A minibinder for the helix and loop surface of SdhE

The binder covered a patch of FAD assembly factor SdhE from Chromatiales formed by helical segments and adjoining loops. This surface was rich in arginine, interspersed with aromatic and acidic side chains.

Target sequence: MSRSSFREKERLQWQCRRGMLELDCLLRRFLDEQYELLSEELQARFRRLLREADPHIYQWLLTAPEEVPEQYVELIRAIRAET

Starting binder, 94 residues: SPESFEERFLAENPGLSESEARAVKRALFDLMDAYFEVEDSGLVRAFRRVLRRAGYPGVSDSDIQEFIDFVDENLEESPLVQASYLLRIIRRAQ

Predicted structure:
């Protein structure tokens, strides 16, 4: 289907490019390999996560999993499991 | 820890203040929301509205179209690339 003005997947791909090599690779891989397999609820949480500040996403995914907000615990665990 | 988007944006653009860097980043993300949600026929109007709200009412429709064309051709690049180009567009209008 042609949706020249509405491109959800392309938006998510753009949002995954944070400019931090390690973070970008992790997010892009998860988007490409796991996102479409997620429940609708988890997909919505991923879209929300991508709007968070880069230092927070980096902290939650890479350095301090104990700081993860409750709404993201299940999602972050899934993203980290790919590593 | 890795540099934030704002820190890298500042480093690549001498003379850019922290407040301007944040404003341009916010404007970019609002523009890209419109880019992915608005039909092509309404996109210039949507971008004009975003830029006026962001404090950049002087950006012409032709400059807006130039930015849209840049995004179309460079969508695979880092958002920092689009931010730097947007900054150039904004400063041209000032």
């Amino acid at each position: 289907m042609s949706r020249s003005s509405f491109r959800e997947k392309e938006r998510l791909q753009w949002q995954c490019r944070r400019g931090m090599l390690e973070l970008d690779c992790l997010l892009r891989r998860f988007l490409d390999e796991q996102y479409e397999l997620l429940s609708e609820e988890l997909q919505a949480r991923f879209r929300r996560l991508l709007r968070e500040a880069d230092p927070h996403i980096y902290q939650w995914l890479l350095t301090a999993p104990e700081e993860v907000p409750e709404q993201y615990v299940e999602l972050i665990r899934a993203i980290r499991a790919e590593t | 820890s890795p540099e934030s988007f704002e820190e890298r944006f500042l480093a690549e653009n001498p003379g850019l203040s922290e407040s301007e860097a944040r404003a341009v980043k916010r404007a970019l993300f609002d523009l890209m929301d419109a880019y992915f949600e608005v039909e092509d026929s309404g996109l210039v109007r949507a971008f004009r509205r975003v830029l006026r709200r962001a404090g950049y009412p002087g950006v012409s429709d032709s400059d807006i179209q130039e930015f849209i064309d840049f995004v179309d051709e460079n969508l695979e690049e880092s958002p920092l690339v689009q931010a730097s180009y947007l900054l150039r567009i904004i400063r041209r209008a000032q």

All structures were computed, and the binding outcomes were predicted from them rather than measured.

Initially, binder helix 2 laid Leu28, Phe29, Met32 and Phe36 against target Trp14. Binder Asp33 formed salt bridges with target Arg11 and Arg51, and binder Glu37 with target Arg11. Each mutant was made from, and compared with, the best design so far, termed the incumbent. Residues below belong to the binder unless assigned to the target.

(1) Changing Arg8 to Met in helix 1 had a neutral predicted effect, and the starting design remained the incumbent. Methionine still rested on target Gly19 but lost arginine's hydrogen bonds to the backbone of target Arg18 and Gly19. A new salt bridge from Asp30 to target Arg51 may have compensated, although Lys25 also approached the like-charged target Arg18.

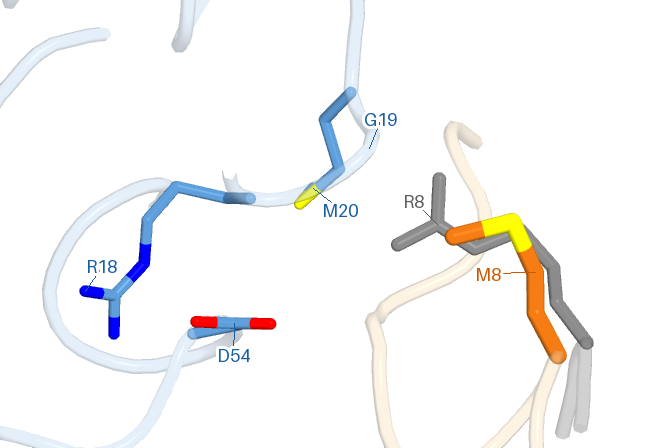
Arg8 to Met beside target Arg18, Gly19, Met20 and Asp54, with the old side chain gray, the new one orange and target residues blue. Only one of the repeated predictions is pictured each time, with dashes for its possible hydrogen bonds; some don't hold up in repeat predictions, and the text doesn't count them.

(2) Phe5 to Arg, Phe36 to Lys, Val38 to Leu and Leu75 to Arg together had a strongly negative predicted effect. No reliable complex emerged. Phe36 had lain against target Arg7, Glu10, Arg11 and Trp14, and the Leu75 backbone had hydrogen-bonded to target Arg17. Added positive charge plausibly suited neither site.

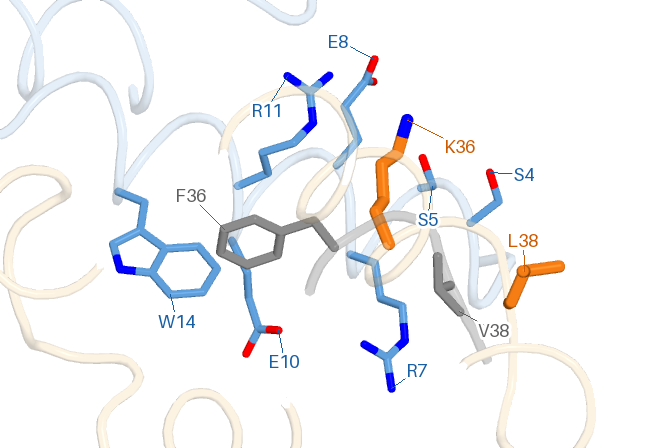
Phe36 to Lys and Val38 to Leu, with target Arg7, Glu10, Arg11 and Trp14.

(3) For Leu43 to Lys in helix 3, the predicted effect was positive, and this mutant became the incumbent. Leucine had made no persistent target contact, whereas lysine lay near target Arg7. Like charges ordinarily repel, so this contact did not explain the gain.

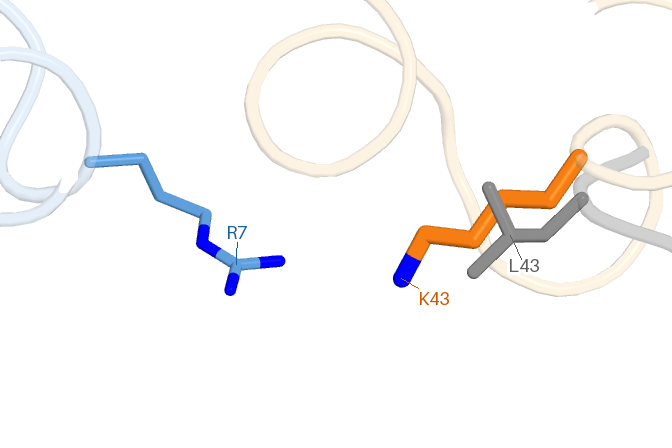
Leu43 to Lys near target Arg7.

(4) The predicted effect of Ser1 to Trp, Phe29 to Met, Phe36 to Gln and Ser78 to Trp was strongly negative. The binder could no longer be placed with confidence. Both phenylalanines had touched target Trp14, while neither loop serine had a steady contact, making the lost rings a likely but unisolated cause.

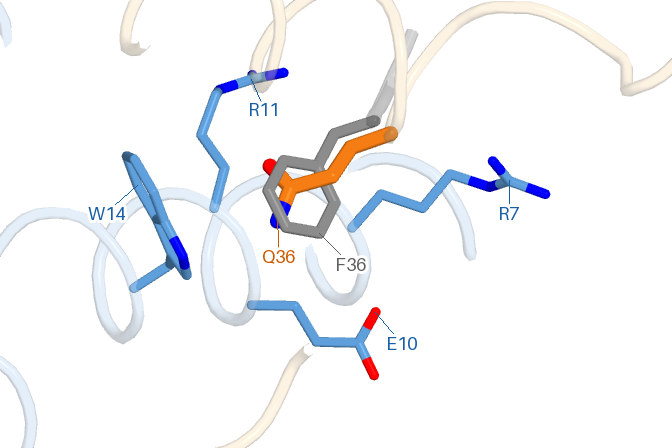
Phe36 to Gln among target Arg7, Glu10, Arg11 and Trp14.

(5) Combining Pro2 to Leu, Ala11 to Val, Leu28 to Phe and Phe29 to Asp was predicted to be neutral, and the incumbent stood. In a shifted pose, Leu2 kept contact with target Tyr58 but not target Met20, and Val11 stayed off the interface. Phe28 still met target Trp14, which lost position 29 as a partner but gained Leu75. Arg8 lost its hydrogen bond to target Gly19, and Phe36 its packing against target Arg7.

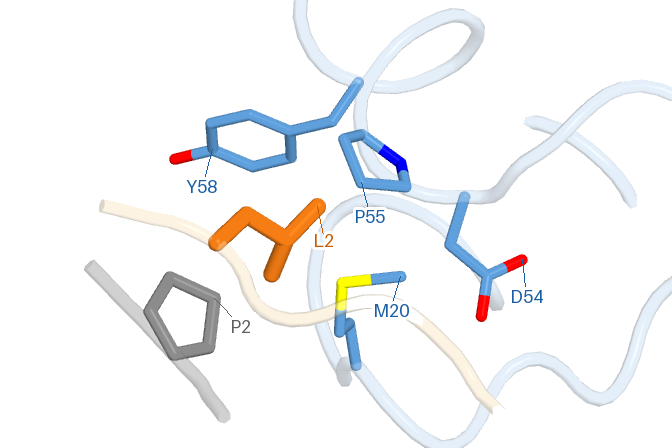
Pro2 to Leu near target Met20 and Tyr58, with the old binder superimposed on the new pose.

(6) Tyr35 to Gly produced a large negative predicted effect. Tyrosine had only grazed target Arg7, yet no credible pose remained. Flexible glycine may have destabilized helix 2 immediately beside Phe36, or the ring may have supported the binder's own fold.

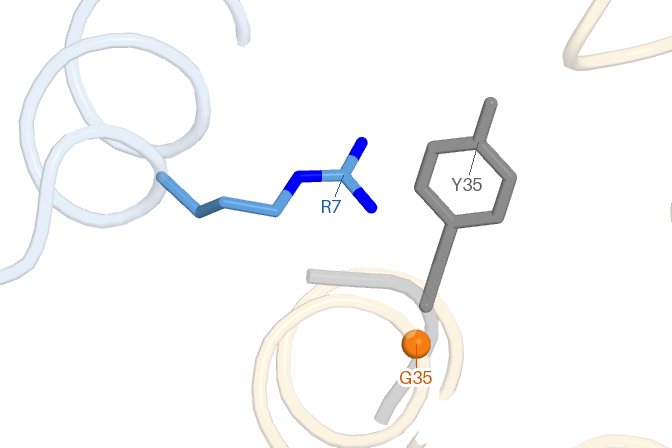
Tyr35 to Gly near target Arg7, with the mutant superimposed on the earlier pose.

(7) With Ser1 to Phe, Phe5 to Asn, Met32 to Trp and Lys43 to His, the predicted effect was strongly negative, and the pose became uncertain. Phe5 had lightly touched target Arg18 and Asp54, and Met32 had packed against target Trp14. Crowding by the larger tryptophan was one possible cause, inseparable from the other substitutions.

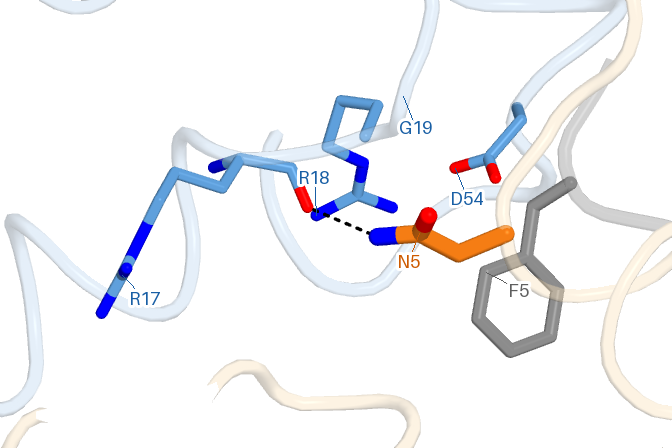
Phe5 to Asn with target Arg17, Arg18, Gly19 and Asp54.

(8) Met32 to Tyr alone had a strongly negative predicted effect and left no dependable complex. Flexible methionine had fitted against target Trp14. Together with the preceding mutant, this suggested that the site had little room for a rigid aromatic ring.

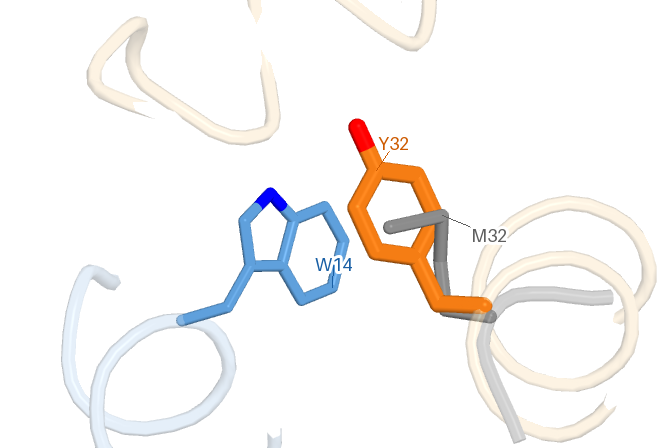
Met32 to Tyr beside target Trp14.

(9) Ala23 to Arg in helix 2 and Ser84 to Asn in helix 5 were jointly neutral in the prediction and were not retained. Neither position engaged the target steadily before or after.

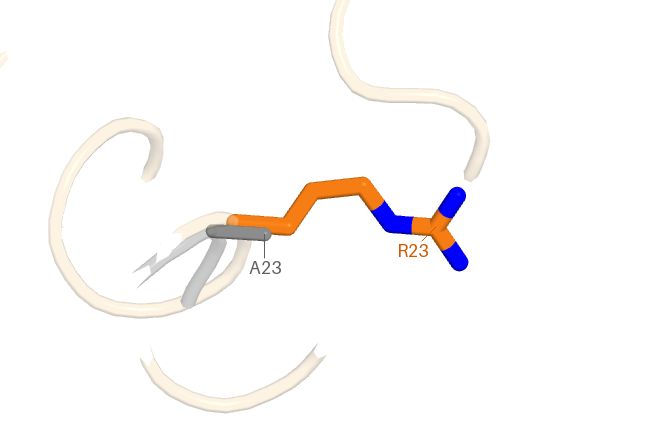
Ala23 to Arg, with the old binder superimposed on the new pose and no target residue near enough to draw.

(10) The predicted effect of Phe36 to Asn was strongly negative. No convincing pose survived this single substitution, which isolated the importance of position 36. A short polar amide presumably could not replace the ring's packing against target Trp14 and the side chains of target Arg7, Glu10 and Arg11.

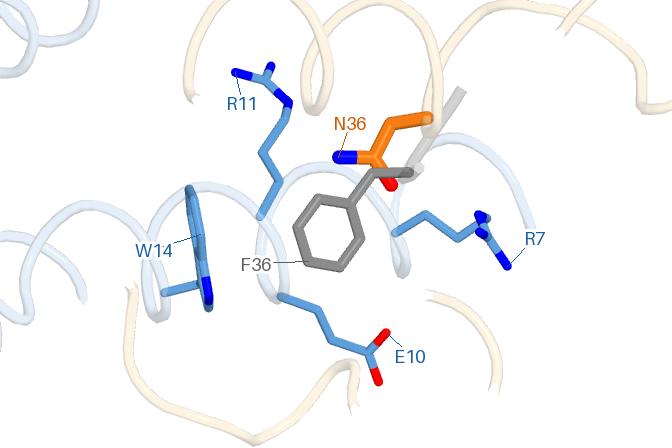
Phe36 to Asn among target Arg7, Glu10, Arg11 and Trp14.

(11) Ser1 to Gln had a neutral predicted effect, leaving the incumbent in place. The terminal serine had lacked a steady partner, and the longer glutamine merely brushed target Tyr58, apparently too lightly to matter.

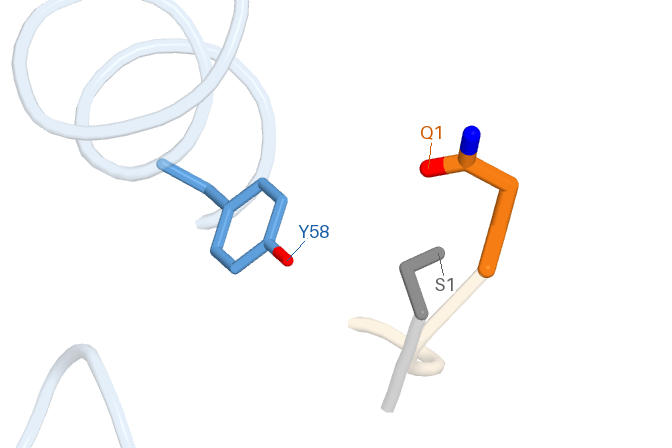
Ser1 to Gln near target Tyr58.

(12) For Phe5 to Arg, Phe29 to Met, Asp30 to Pro and Phe36 to Ser, the predicted effect was heavily negative. The complex could not be modelled reliably. Serine removed the ring that had met target Trp14 from position 36, and proline could have distorted helix 2, although Asp30 had held no stable target contact.

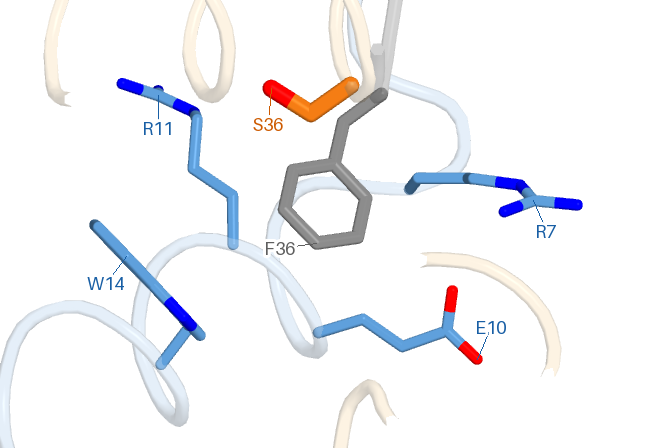
Phe36 to Ser with target Arg7, Glu10, Arg11 and Trp14.

(13) The loop substitution Glu76 to Tyr was predicted to be neutral and was not adopted. Glu76 had formed a salt bridge with target Arg17 in the starting design but only skimmed it in the incumbent. Tyrosine made similarly marginal contact with target Glu10 and Arg17, so little was exchanged.

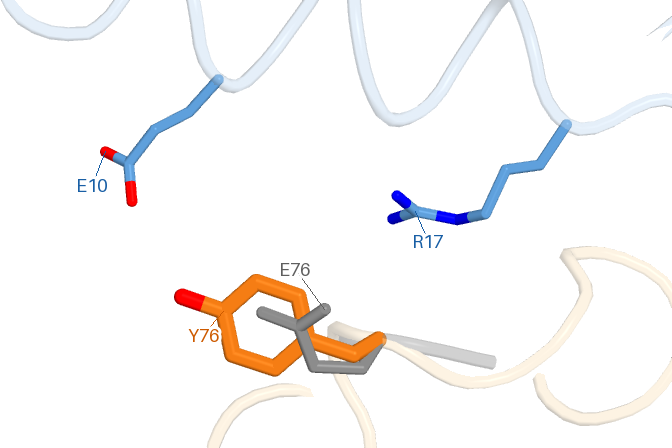
Glu76 to Tyr near target Glu10 and Arg17.

(14) Glu3 to Leu, Phe9 to Leu, Leu10 to Ala and Leu31 to Ala had a positive predicted effect, and all passed into the incumbent. Loop position 3 traded a glancing contact with target Met20 for equally faint ones with target Asp54 and Pro55. The other positions, all helical, stayed off the interface, and Arg8 lost its hydrogen bond to target Gly19. These contacts did not account for the improvement.

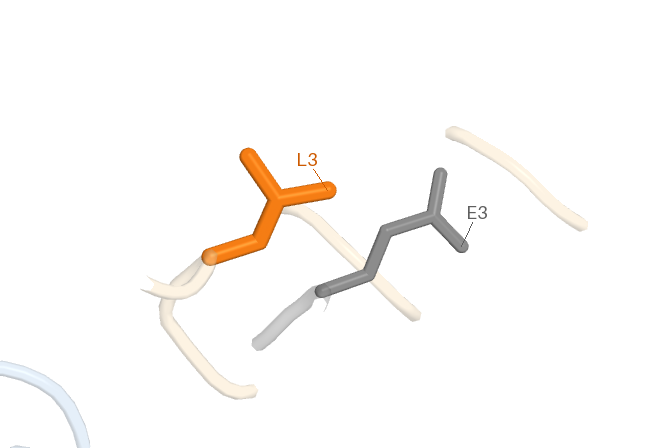
Glu3 to Leu, with the old binder superimposed on the new pose and no target residue within drawing range.

(15) For Phe29 to Glu with Gln82 to Pro, the predicted effect was strongly positive, making this mutant the incumbent. Target Trp14 lost both the packing of Phe29 and a hydrogen bond from Gln82 in helix 5. The Glu76 salt bridge to target Arg17, present again in the preceding incumbent, also disappeared, while Pro79 gained contact with target Arg18. Helix 5 may have settled more favorably, or glutamate may have complemented the basic surface from a distance, but neither substitution was tested alone.

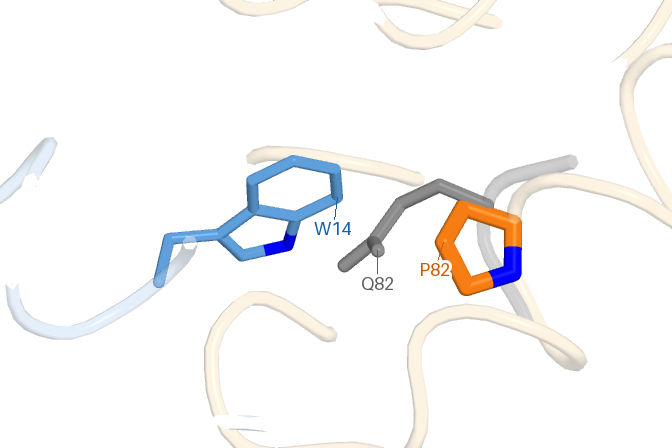
Gln82 to Pro beside target Trp14.

(16) Lys43 to Met gave a neutral predicted effect, so lysine stayed. Methionine removed the like-charge pairing with target Arg7 and grazed target Arg3, while Arg8 gained packing against target Met20. A positive charge at position 43 therefore seemed dispensable.

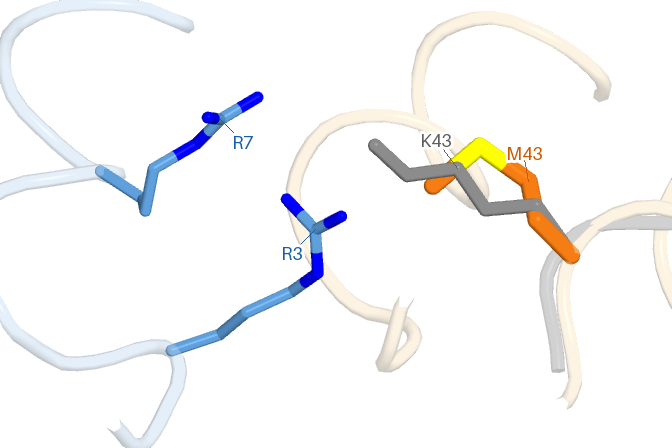
Lys43 to Met near target Arg3 and Arg7.

(17) Pairing Phe36 to Arg with Leu75 to Ile had a large negative predicted effect. No trustworthy pose was found. Leu75 had bonded to target Arg17 through its backbone, which isoleucine could in principle preserve. The likelier cause was replacing the ring with a positive charge beside target Arg7 and Arg11.

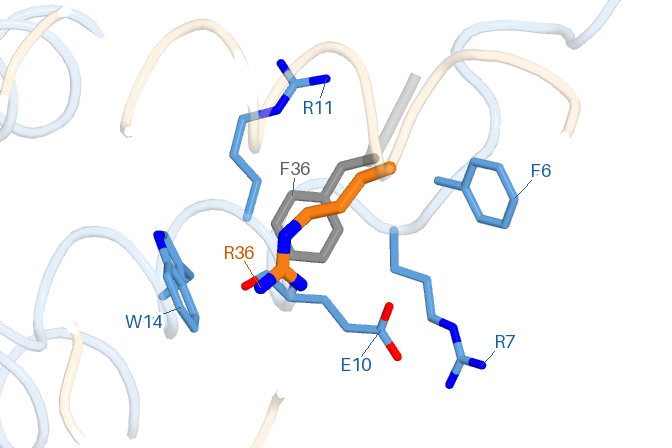
Phe36 to Arg among target Phe6, Arg7, Glu10, Arg11 and Trp14.

(18) The predicted effect of Leu28 to Tyr was strongly negative. Tyrosine retained leucine's contact with target Trp14, but Pro79 lost its own packing on that ring. Phenylalanine had been tolerated here in mutant 5, so the hydroxyl group or the different surrounding sequence may have mattered more than bulk alone.

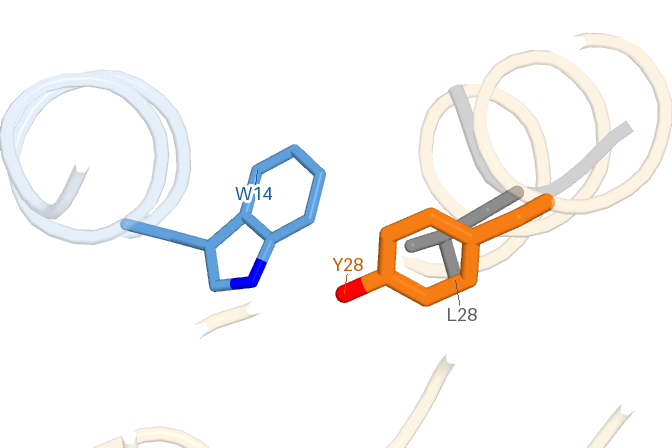
Leu28 to Tyr beside target Trp14.

(19) Phe5 to Tyr, Tyr35 to Glu, Phe36 to Trp and Glu77 to Arg yielded a strongly negative predicted effect, with no well-defined complex. Phe5, Tyr35 and Glu77 had only brushed target Asp54, Arg7 and Arg17, respectively. Tryptophan may have been too large for the Phe36 site, although losing Tyr35 could also have been responsible.

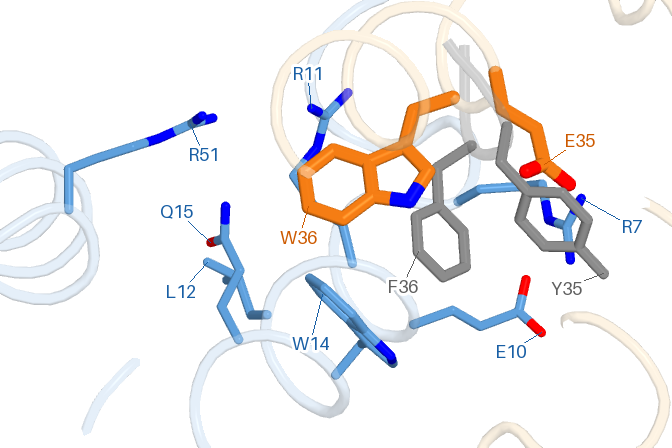
Phe36 to Trp and Tyr35 to Glu near target Arg7, Glu10, Arg11 and Trp14, with the mutant superimposed on the earlier pose.

The best design was mutant 15, whose predicted binding was far better than the starting design's and whose interface was modelled with confidence. It carried Glu3 to Leu, Phe9 to Leu, Leu10 to Ala, Phe29 to Glu, Leu31 to Ala, Leu43 to Lys and Gln82 to Pro.

Final binder: SPLSFEERLAAENPGLSESEARAVKRALEDAMDAYFEVEDSGKVRAFRRVLRRAGYPGVSDSDIQEFIDFVDENLEESPLVPASYLLRIIRRAQ

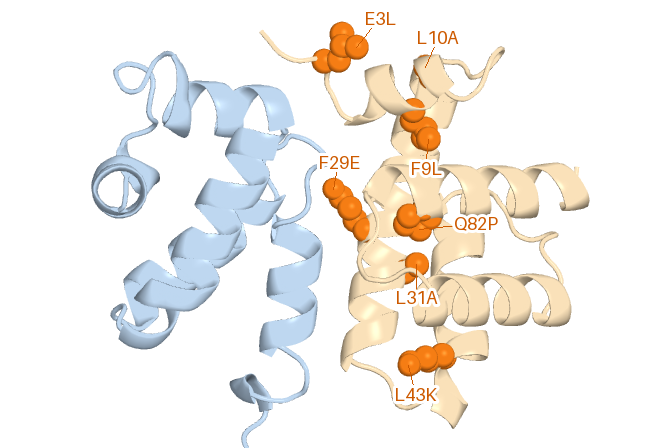
The final complex, with the target pale blue, the binder pale orange and side chains that differ from the start as orange spheres.

Overall, the predictions favored a nonpolar cradle for target Trp14: phenylalanine at binder position 36, flexible methionine at 32, leucine at 28 and proline at 79. Beside it, the favored design kept acidic Asp33 and Glu37 against target Arg11, with Asp33 also reaching target Arg51. At the edges, Pro2 covered target Met20, Pro55 and Tyr58, the Leu75 backbone bonded to target Arg17, and the more replaceable Arg8 engaged target Arg18 and Asp54. Position 29 accepted an acidic side chain in place of its ring. The predictions disfavored polar or positively charged replacements for Phe36, aromatic bulk at 32, tyrosine at 28 and glycine at 35.